# Side-chain edits in an antibody Fv designed against a YhgA-like protein

The target was a putative transposase, the YhgA-like domain-containing protein.

Target sequence: MNLKRSNEKREEYRKMYSDKESFLSLIQNFTSVSIAKELTLKNIELETSFICEYKGKEVDIIYKVFSKSGKVSHYIVLEFQTEMDTEIVPRLKSYREQIWKSFIMKKSLEEIEDKNFKLPKVIPVVLYSGPERLSRKKGILDIVESISEFSNNSSMKN

Starting Fv, with VH and VL each numbered sequentially: VH: QVQLVQSGAEVKKPGASVKVSCKASGYTFLDYNIHWVRQAPGQGLEWMGRIFIELLLTKYAPRLQDRVTMTRDTSTSTVYMELSSLRSEDTAVYYCARFVYSSDDSPDDMDYWGQGTTVTVSS VL: DVVMTQSPLSLPVTLGQPASISCKSSQSVLSSDGNNYLNWFQQRPGQSPRRLIYKGSNRASGVPDRFSGSGSGTDFTLKISRVEAEDVGVYYCMQGLQFPGTFGQGTRLEIK

The two are predicted to dock like this:
């Protein structure tokens, strides 16, 4: 009963935030993501060309962010949580590697050999809607921004 | 100064494997990728694959994909190319190369190539 | 795979005379980023290859200005304005847009 309702809620959030306007409003009004104020409807796009998975769990939503030059500069990963998940950090790190791998594998043979080539940054955003003290906590008002500190902001050289 | 120094010549029988090393020096190893190119006697150049050093991501020519493996050792700044199930047509000189491109007229747009490693496959 | 076709395959040239080598690709090598991912390599006898031209027309560092590349899309040309004795060798075009990267058959340049 509760598991079915939790899955239905997650699907509702996936549908809602697959809409650019809803996504943009969420990021700009409810997060402290470093690039939030730079986002526009014109420089974001839902990523649908690949899927990230960790131990059977698929990523909820990924958005691409384009720089002024038209290249992908960032990815934003939305993760919906209805209860505590002790594997969220390793899962988000795994999604980042899968995103980077997919990004690199789509480049032409020589495009990645440009001396100015950079891997895009990957910013996780976790939307926690669990109970609190579990009383009726709310929908998605508890946004866990500590994940935006997700490991040192982009480089595998950490 | 950038250098790529390869391991010495190899003579192998059909069905064996060969592992060629390419040691890099004179630059930051993780910042550049390595390509492998081979040349059969009297023949042209064939691109074999590339290793993206920073992420250890490989991409291989489809006709070699089942037999080639590229790895790296960051502690020794060395890339390895292993080719298995050798055939007589794998007799070639094997080169590693570092390519750099620049969109901004940088003087650092030179290729660097290893000296080549002759692999002979004969029964 | 993108087929790269060079002509001529053998090019005897008199010292001091110009030389021209054609390369045609079976698919365009012009990327959406506006670059032609077409290279020219030189291999002197007994040596490793060396890149002369990248992105269709840019000379690599240290390459004499008597070498020039031109063309776009599927048709490319390498020119040597005045052939010197050190230019003897085999010249290859290569495309780097599509996987796998592919080379032309080579053009052997010899002095008459």
């Amino acid at each position: 009963m509760n598991l079915k309702r939790s899955n239905e809620k997650r699907e509702e959030y996936r549908k809602m935030y697959s809409d650019k306007e809803s996504f943009l409003s969420l990021i700009q009004n409810f997060t402290s993501v470093s690039i939030a104020k730079e986002l526009t409807l014109k420089n974001i796009e839902l990523e649908t060309s690949f899927i990230c998975e960790y131990k059977g769990k698929e990523v909820d939503i990924i958005y691409k962010v384009f720089s002024k030059s038209g290249k992908v500069s960032h990815y934003i990963v939305l993760e919906f949580q209805t209860e505590m998940d002790t594997e969220i950090v390793p899962r988000l790190k795994s999604y980042r590697e899968q995103i980077w791998k997919s990004f690199i594998m789509k480049k032409s043979l020589e495009e990645i050999e440009d001396k100015n080539f950079k891997l895009p940054k990957v910013i996780p955003v976790v939307l926690y809607s669990g109970p609190e003290r579990l009383s009726r906590k709310k929908g998605i008002l508890d946004i866990v921004e500590s994940i935006s500190e997700f490991s040192n902001n982009s480089s595998m050289k950490n | 100064q950038v250098q790529l120094v390869q391991s010495g010549a190899e003579v192998k029988k059909p069905g064996a494997s060969v592992k060629v090393s390419c040691k890099a020096s004179g630059y930051t190893f993780l910042d550049y990728n390595i390509h492998w190119v081979r040349q059969a006697p009297g023949q042209g150049l064939e691109w074999m694959g590339r290793i993206f050093i920073e992420l250890l991501l490989t991409k291989y020519a489809p006709r070699l994909q089942d037999r080639v493996t590229m790895t790296r050792d960051t502690s020794t700044s060395t890339v390895y190319m292993e080719l298995s199930s050798l055939r007589s047509e794998d007799t070639a000189v094997y080169y590693c190369a570092r390519f750099v491109y620049s969109s901004d007229d940088s003087p650092d747009d030179m290729d660097y190539w290893g000296q080549g490693t002759t692999v002979t496959v004969s029964s | 795979d993108v087929v790269m076709t060079q002509s001529p395959l053998s090019l005897p040239v008199t010292l001091g005379q110009p030389a021209s080598i054609s390369c045609k690709s079976s698919q365009s090598v012009l990327s959406s980023d506006g670059n032609n991912y077409l290279n020219w390599f030189q291999q002197r006898p007994g040596q490793s290859p060396r890149r002369l031209i990248y992105k269709g027309s840019n000379r690599a560092s240290g390459v004499p200005d008597r070498f020039s590349g031109s063309g776009s899309g599927t048709d490319f040309t390498l020119k040597i304005s005045r052939v010197e004795a050190e230019d003897v060798g085999v010249y290859y075009c290569m495309q780097g847009l599509q996987f796998p990267g592919t080379f032309g058959q080579g053009t052997r340049l010899e002095i008459k």

No experiment stands behind the structures or binding outcomes described here; all of them are computed predictions.

## 1. VL G96S

The first mutant carried VL G96S in CDR-L3, where the glycine backbone had hydrogen-bonded to the backbone of target L109 and E110. For this variant, the predicted strength of binding shrank sharply, and the starting design remained the running best.

The mutant could not be placed reliably on the target. Backbone pairing requires a close approach, so even a small side chain may have crowded the target loop or disfavored a conformation open to glycine.

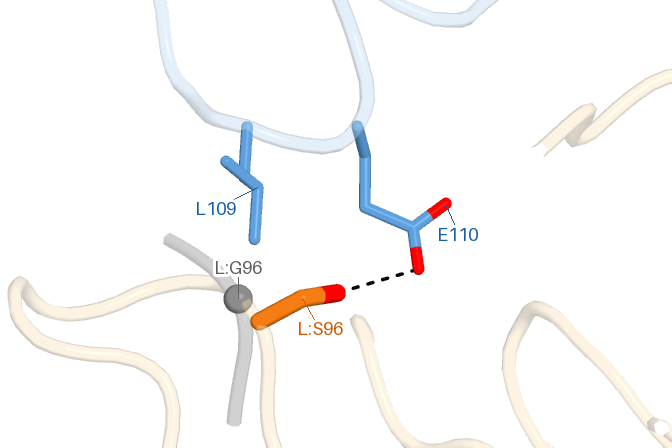
VL G96S is shown beside target L109 and E110, with the old residue in gray, the new one in orange and the target's residues in blue. Each close-up shows one of several predicted models, with close polar atoms joined by dashes; the description keeps to bonds found in a majority of the models.

## 2. VL S31H

The edit VL S31H replaced a CDR-L1 serine that had no persistent contact with the target. The variant was predicted to gain affinity and became the running best.

The histidine hydrogen-bonded to target E111, and VL R51 acquired a salt bridge with target E110. The longer imidazole side chain probably reached a carboxylate that lay too far away for serine.

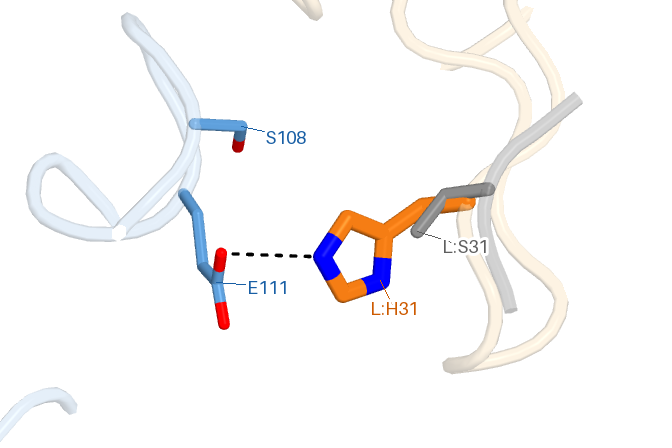
VL S31H is shown with target S108 and E111.

## 3. VH R50Y and VL G96Y

This mutant combined VH R50Y, at a CDR-H2 arginine resting against target I112, with VL G96Y, at the glycine paired with target L109 and E110. The edits severely compromised predicted affinity and were not retained.

No dependable model of the complex emerged. Since serine had already been poorly tolerated at VL 96, a tyrosine there could plausibly explain the loss, although the effect of VH R50Y was not isolated.

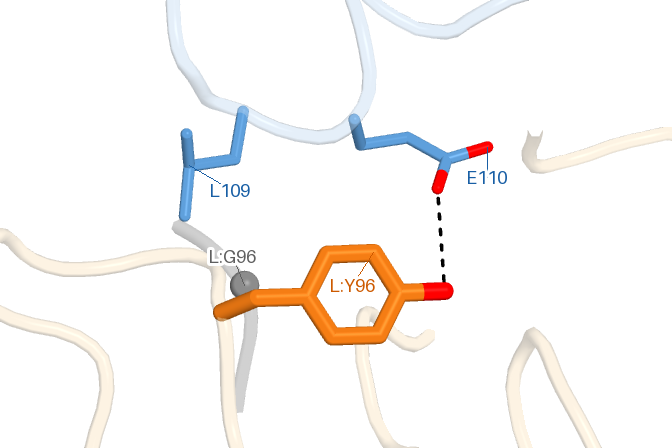
VL G96Y is shown with target L109 and E110.

## 4. VH K59F

In CDR-H2, VH K59F replaced a lysine that lay against target M105. The modeled complex suggested that the edit loosened binding relative to the running best, so the lysine stayed.

The phenylalanine touched target K101, I104 and M105, and new contacts elsewhere included a backbone hydrogen bond from VH T58 to target K101. However, VH L57 lost target I104 and M105, and VH W47 lost target L109. The ring may have won its contacts by displacing neighbors that fitted better.

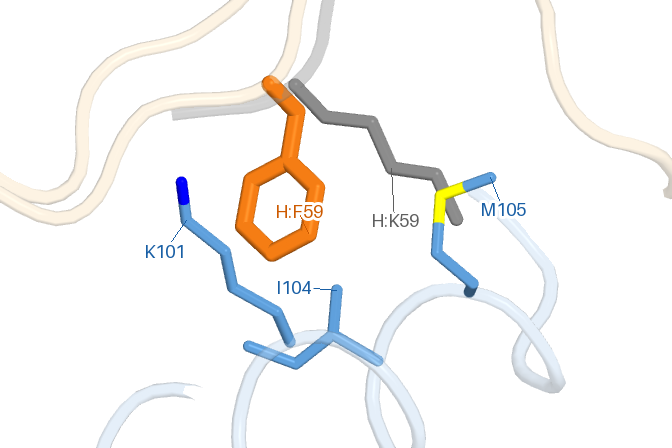
VH K59F is shown with target K101, I104 and M105, with the old binder superposed on the new pose.

## 5. VH F52N

The edit VH F52N changed a CDR-H2 phenylalanine that sat against target I104 and I112. The variant was one to drop, with far worse predicted binding.

Its position on the target was uncertain. A small polar amide would cover these isoleucines poorly, so the likely cause was a loss of hydrophobic packing.

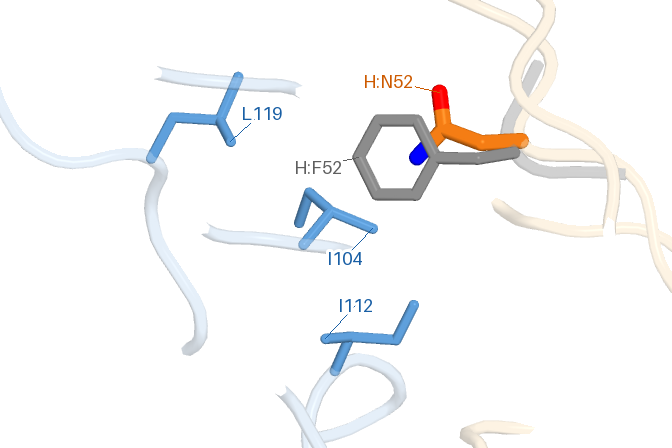
VH F52N is superposed on the earlier design's pose, beside target I104, I112 and L119.

## 6. VH H35V

In CDR-H1, VH H35V replaced a histidine that touched target L109 and hydrogen-bonded to target E113. The computed strength of binding fell steeply for this variant, leaving the running best unchanged.

The model offered no trustworthy bound arrangement. Valine is shorter and has no side-chain donor, so it may have left the target carboxylate short of a partner.

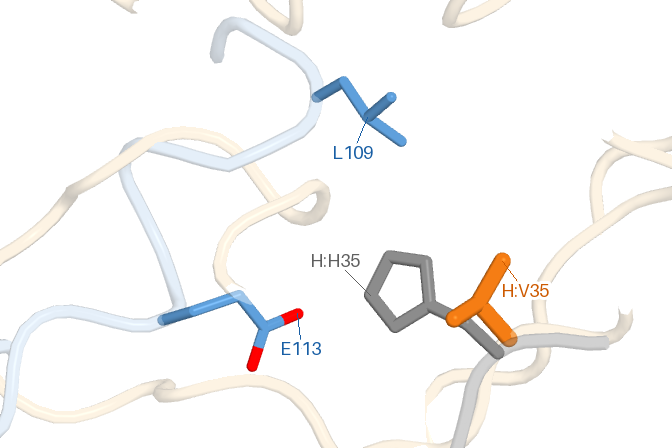
VH H35V is superposed on the earlier design's pose, beside target L109 and E113.

## 7. VH F99Q and VL Q98L

Here VH F99Q altered a CDR-H3 residue in contact with target E113, and VL Q98L altered a CDR-L3 residue that only grazed target L109. The variant was expected to lose much of its affinity and was set aside.

Its contacts could not be assigned with confidence. A polar glutamine may have weakened hydrophobic support at the base of CDR-H3, but either edit could have contributed.

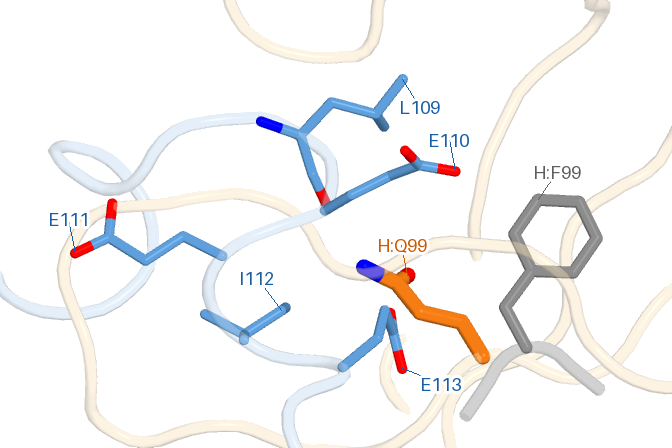
VH F99Q is superposed on the earlier design's pose, alongside target L109 through E113.

## 8. VH L55K

The edit VH L55K replaced a CDR-H2 leucine that leaned on target W100 and K101. It greatly compromised predicted affinity and was not carried forward.

No well-defined complex was obtained. The edit probably cost a snug nonpolar contact while bringing a positive charge close to target K101.

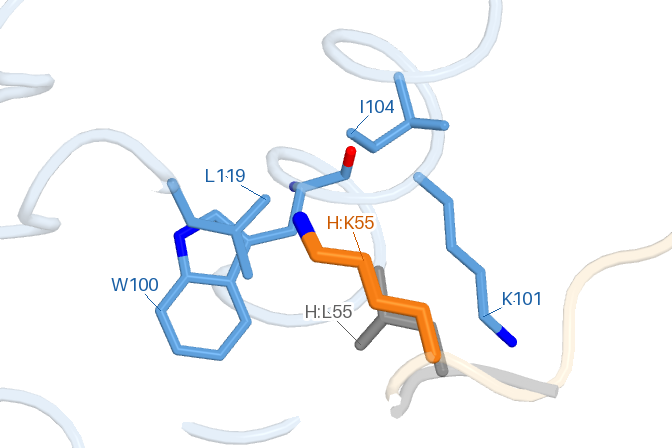
VH L55K is superposed on the earlier design's pose, near target W100, K101, I104 and L119.

## 9. VH L55F

With VH L55F, the same leucine beside target W100 and K101 became aromatic. Modeling suggested that this loosened binding considerably against the running best, and the leucine was kept.

Again the bound arrangement was unresolved. Taken with the lysine mutant, this implied that hydrophobicity alone was insufficient and that the size and branched shape of leucine also mattered.

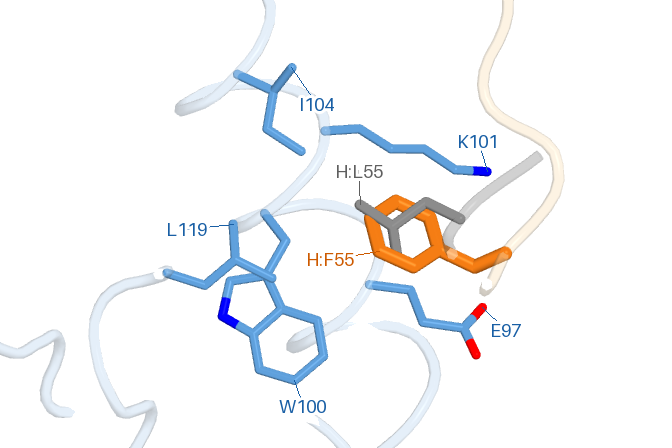
VH L55F is shown with target E97, W100, K101, I104 and L119.

## 10. VH K59E and VL Q95V

This mutant paired VH K59E, a charge reversal beside target M105, with VL Q95V, at a CDR-L3 position lacking stable target contact. It was predicted to bind far worse and was dropped.

The Fv found no convincing placement. Glutamate may have covered the methionine less well than the long aliphatic stem of lysine, or valine may have disturbed CDR-L3; the two effects could not be separated.

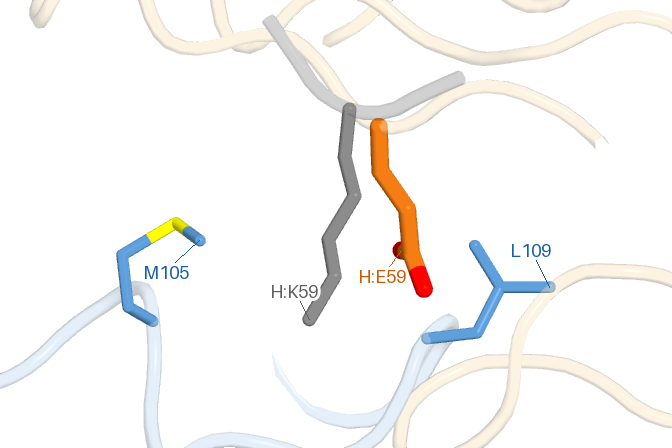
VH K59E is superposed on the earlier design's pose, near target M105 and L109.

## 11. VH L56G and VH S103D

The edits VH L56G in CDR-H2 and VH S103D in CDR-H3 changed residues that did not consistently touch the target. For this variant, the predicted strength of binding grew, and both edits entered the running best.

Neither new residue made a lasting target contact. Elsewhere, VH F52 reached target F117 and VL Y37 reached target S108, while the salt bridge from VL R51 to target E110 disappeared. Glycine may have let CDR-H2 settle differently, and aspartate may have complemented nearby target K115, but neither edit could be credited alone.

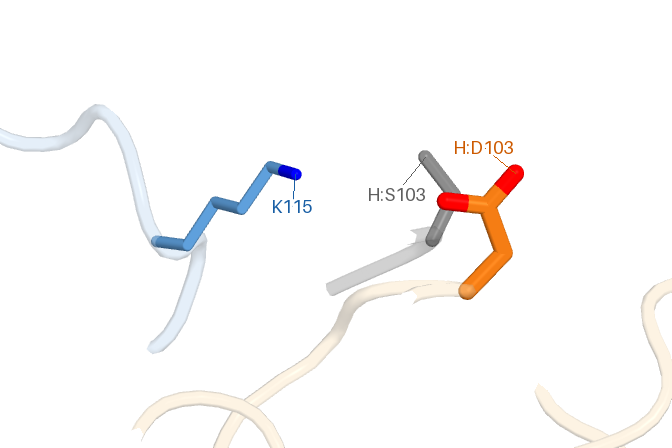
VH S103D is shown with target K115.

## 12. VL L38K

In CDR-L1, VL L38K replaced a leucine in marginal contact with target E110. The variant was predicted to keep roughly the affinity of the running best and was not adopted.

Lysine made the same glancing contact and formed no salt bridge. Its charge was presumably too poorly positioned to benefit from the acidic target residue.

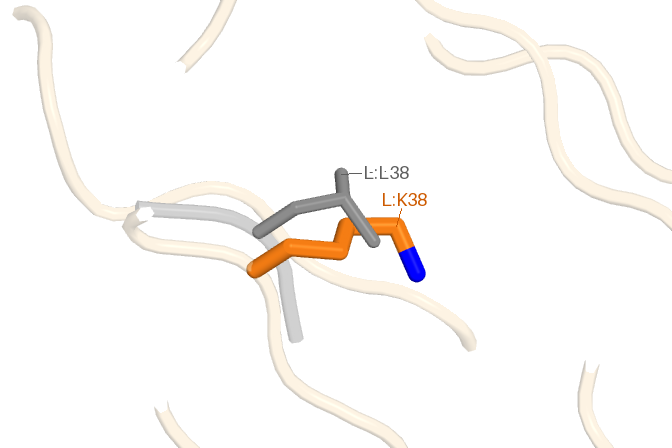
VL L38K is shown with no target residue near enough to be drawn.

## 13. VH Y101F and VL G96L

The edit VH Y101F removed the hydroxyl from a CDR-H3 tyrosine that lay against target E110 and E113 and paired with the latter's backbone. It came with VL G96L, at the glycine bonded to target L109 and E110. Together they heavily compromised predicted affinity, and neither was kept.

No reliable contacts could be read from the model. The result resembled those of the other mutants with a side chain at VL 96, so it said little about the value of the tyrosine hydroxyl.

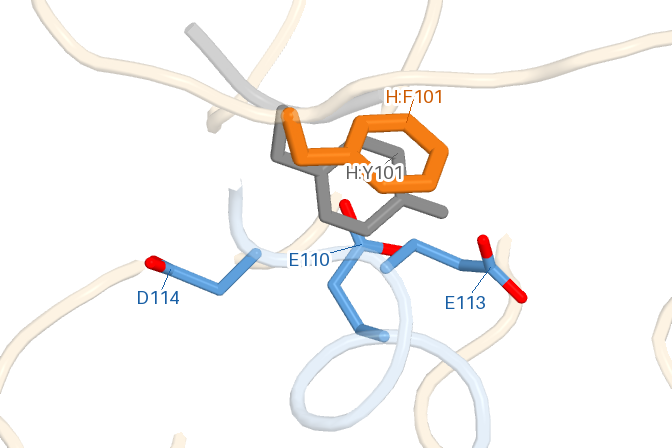
VH Y101F is shown with target E110, E113 and D114.

## 14. VH F52W and VL Y37F

Here VH F52W enlarged the ring touching target I104, I112, F117 and L119, while VL Y37F changed a CDR-L1 tyrosine lying against target S108 and E110. The modeled complex suggested much looser binding than for the running best, which stood.

Tryptophan kept the same partners, and VL F37 kept its own while adding target E111, so the contacts did not explain the loss. A strained fit of the indole or a missing hydroxyl in polar surroundings were both possible.

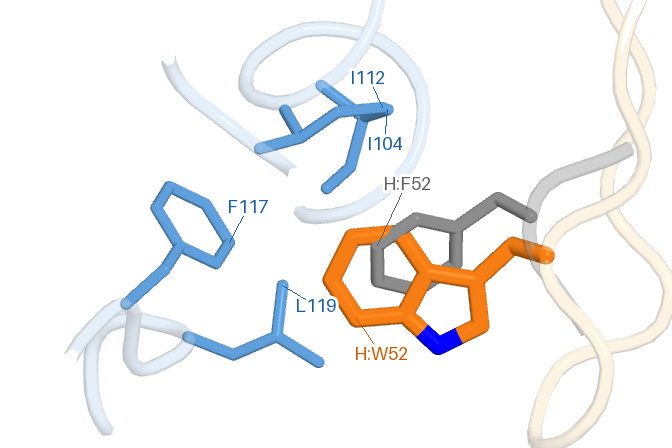
VH F52W is shown with target I104, I112, F117 and L119.

## 15. VH F99A

The edit VH F99A truncated a CDR-H3 phenylalanine that, in the running best, only brushed target E113. This variant was one to discard, as its computed binding was far worse.

Its binding mode remained undefined. So large an effect from so slight a contact suggested a structural role, with alanine perhaps leaving a cavity beneath CDR-H3.

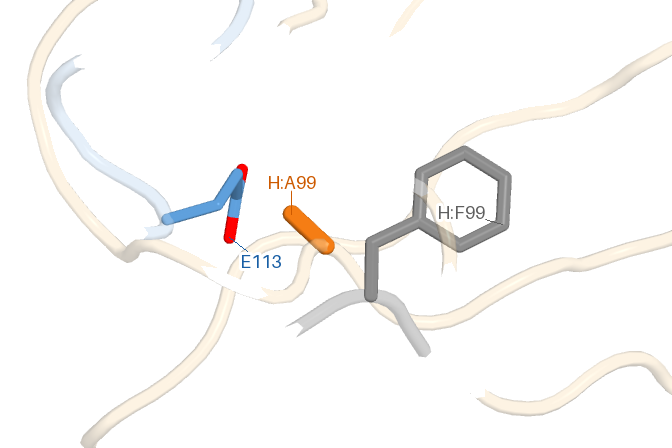
VH F99A is superposed on the earlier design's pose, beside target E113.

## 16. VH F99L

With VH F99L, the same phenylalanine at the edge of target E113 became a leucine. The predicted strength of binding grew for this variant, which became the running best.

Leucine itself still scarcely met target E113. However, VH Y101 gained a hydrogen bond to the backbone of target E110 and a contact with target D114, and VH L55 touched target K101, although VL Y37 lost target S108. Leucine probably supplied the nonpolar bulk that alanine and glutamine lacked, while letting the loop sit better than the rigid ring had.

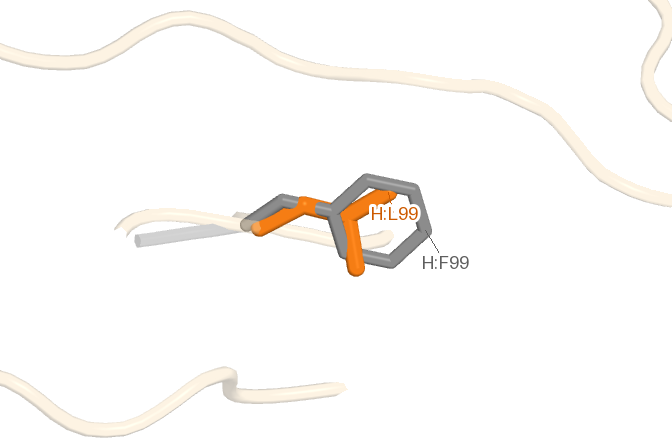
VH F99L is shown with no target residue within drawing range.

## 17. VH R50T and VL F99N

This mutant combined VH R50T, at the arginine against target I112, with VL F99N, at a CDR-L3 phenylalanine against target L109. It was predicted to lose affinity and was not retained.

Threonine only skimmed target L109 and I112, and asparagine held no target contact. VH N33 and H35 lost their hydrogen bonds to target E113, and VH F52 lost target L119. In exchange, VH K59 bonded to the backbone of target I104 and K107, and VH L57 met target W100. The smaller side chains together may have let the target shift away from its central polar anchors.

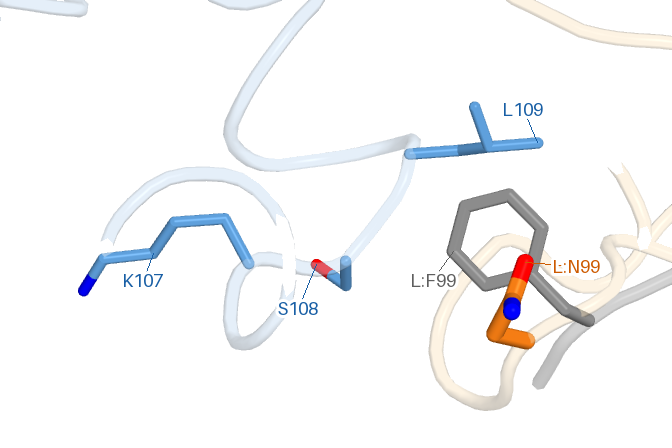
VL F99N is shown with target K107, S108 and L109.

## The final design and the preferences of the target

The overall best was mutant 16, which carried VL S31H with VH L56G, F99L and S103D. Its complex was modeled with confidence, and it was predicted to bind far better than the starting design.

Final Fv: VH: QVQLVQSGAEVKKPGASVKVSCKASGYTFLDYNIHWVRQAPGQGLEWMGRIFIELGLTKYAPRLQDRVTMTRDTSTSTVYMELSSLRSEDTAVYYCARLVYSDDDSPDDMDYWGQGTTVTVSS VL: DVVMTQSPLSLPVTLGQPASISCKSSQSVLHSDGNNYLNWFQQRPGQSPRRLIYKGSNRASGVPDRFSGSGSGTDFTLKISRVEAEDVGVYYCMQGLQFPGTFGQGTRLEIK

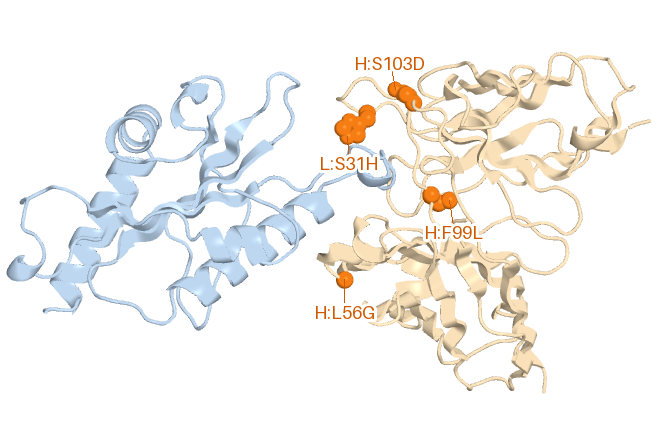
The whole final complex is shown with the target in pale blue, the binder in pale orange and the side chains that differ from the start as orange spheres.

The predictions favored closely fitted nonpolar side chains over the target's hydrophobic surface: VH F52 against target I104, I112, F117 and L119, VH L55 and L57 along the target helix from W100 to M105, and VH W47 and VL F99 around target L109. The long side chains of VH R50 and K59 covered target I112 and M105.

The target's charged stretch called for complementary polar groups. VH N33 and H35 hydrogen-bonded to target E113, VL H31 to target E111, and VL N39 to target E110. Basic VL R51 and K55 met target E110 and D114, and acidic VH D104 and D109 met target K115. VL G96 and VH Y101 added backbone pairing, with leucine the preferred support among the residues tried at VH 99.

The predictions argued against a side chain at VL 96, a charged or aromatic residue at VH 55, a small polar one at VH 52, a ring at VH 59, truncation at VH 99 and loss of the donor at VH 35. They favored preserving the established contacts and editing positions that had touched the target little or not at all.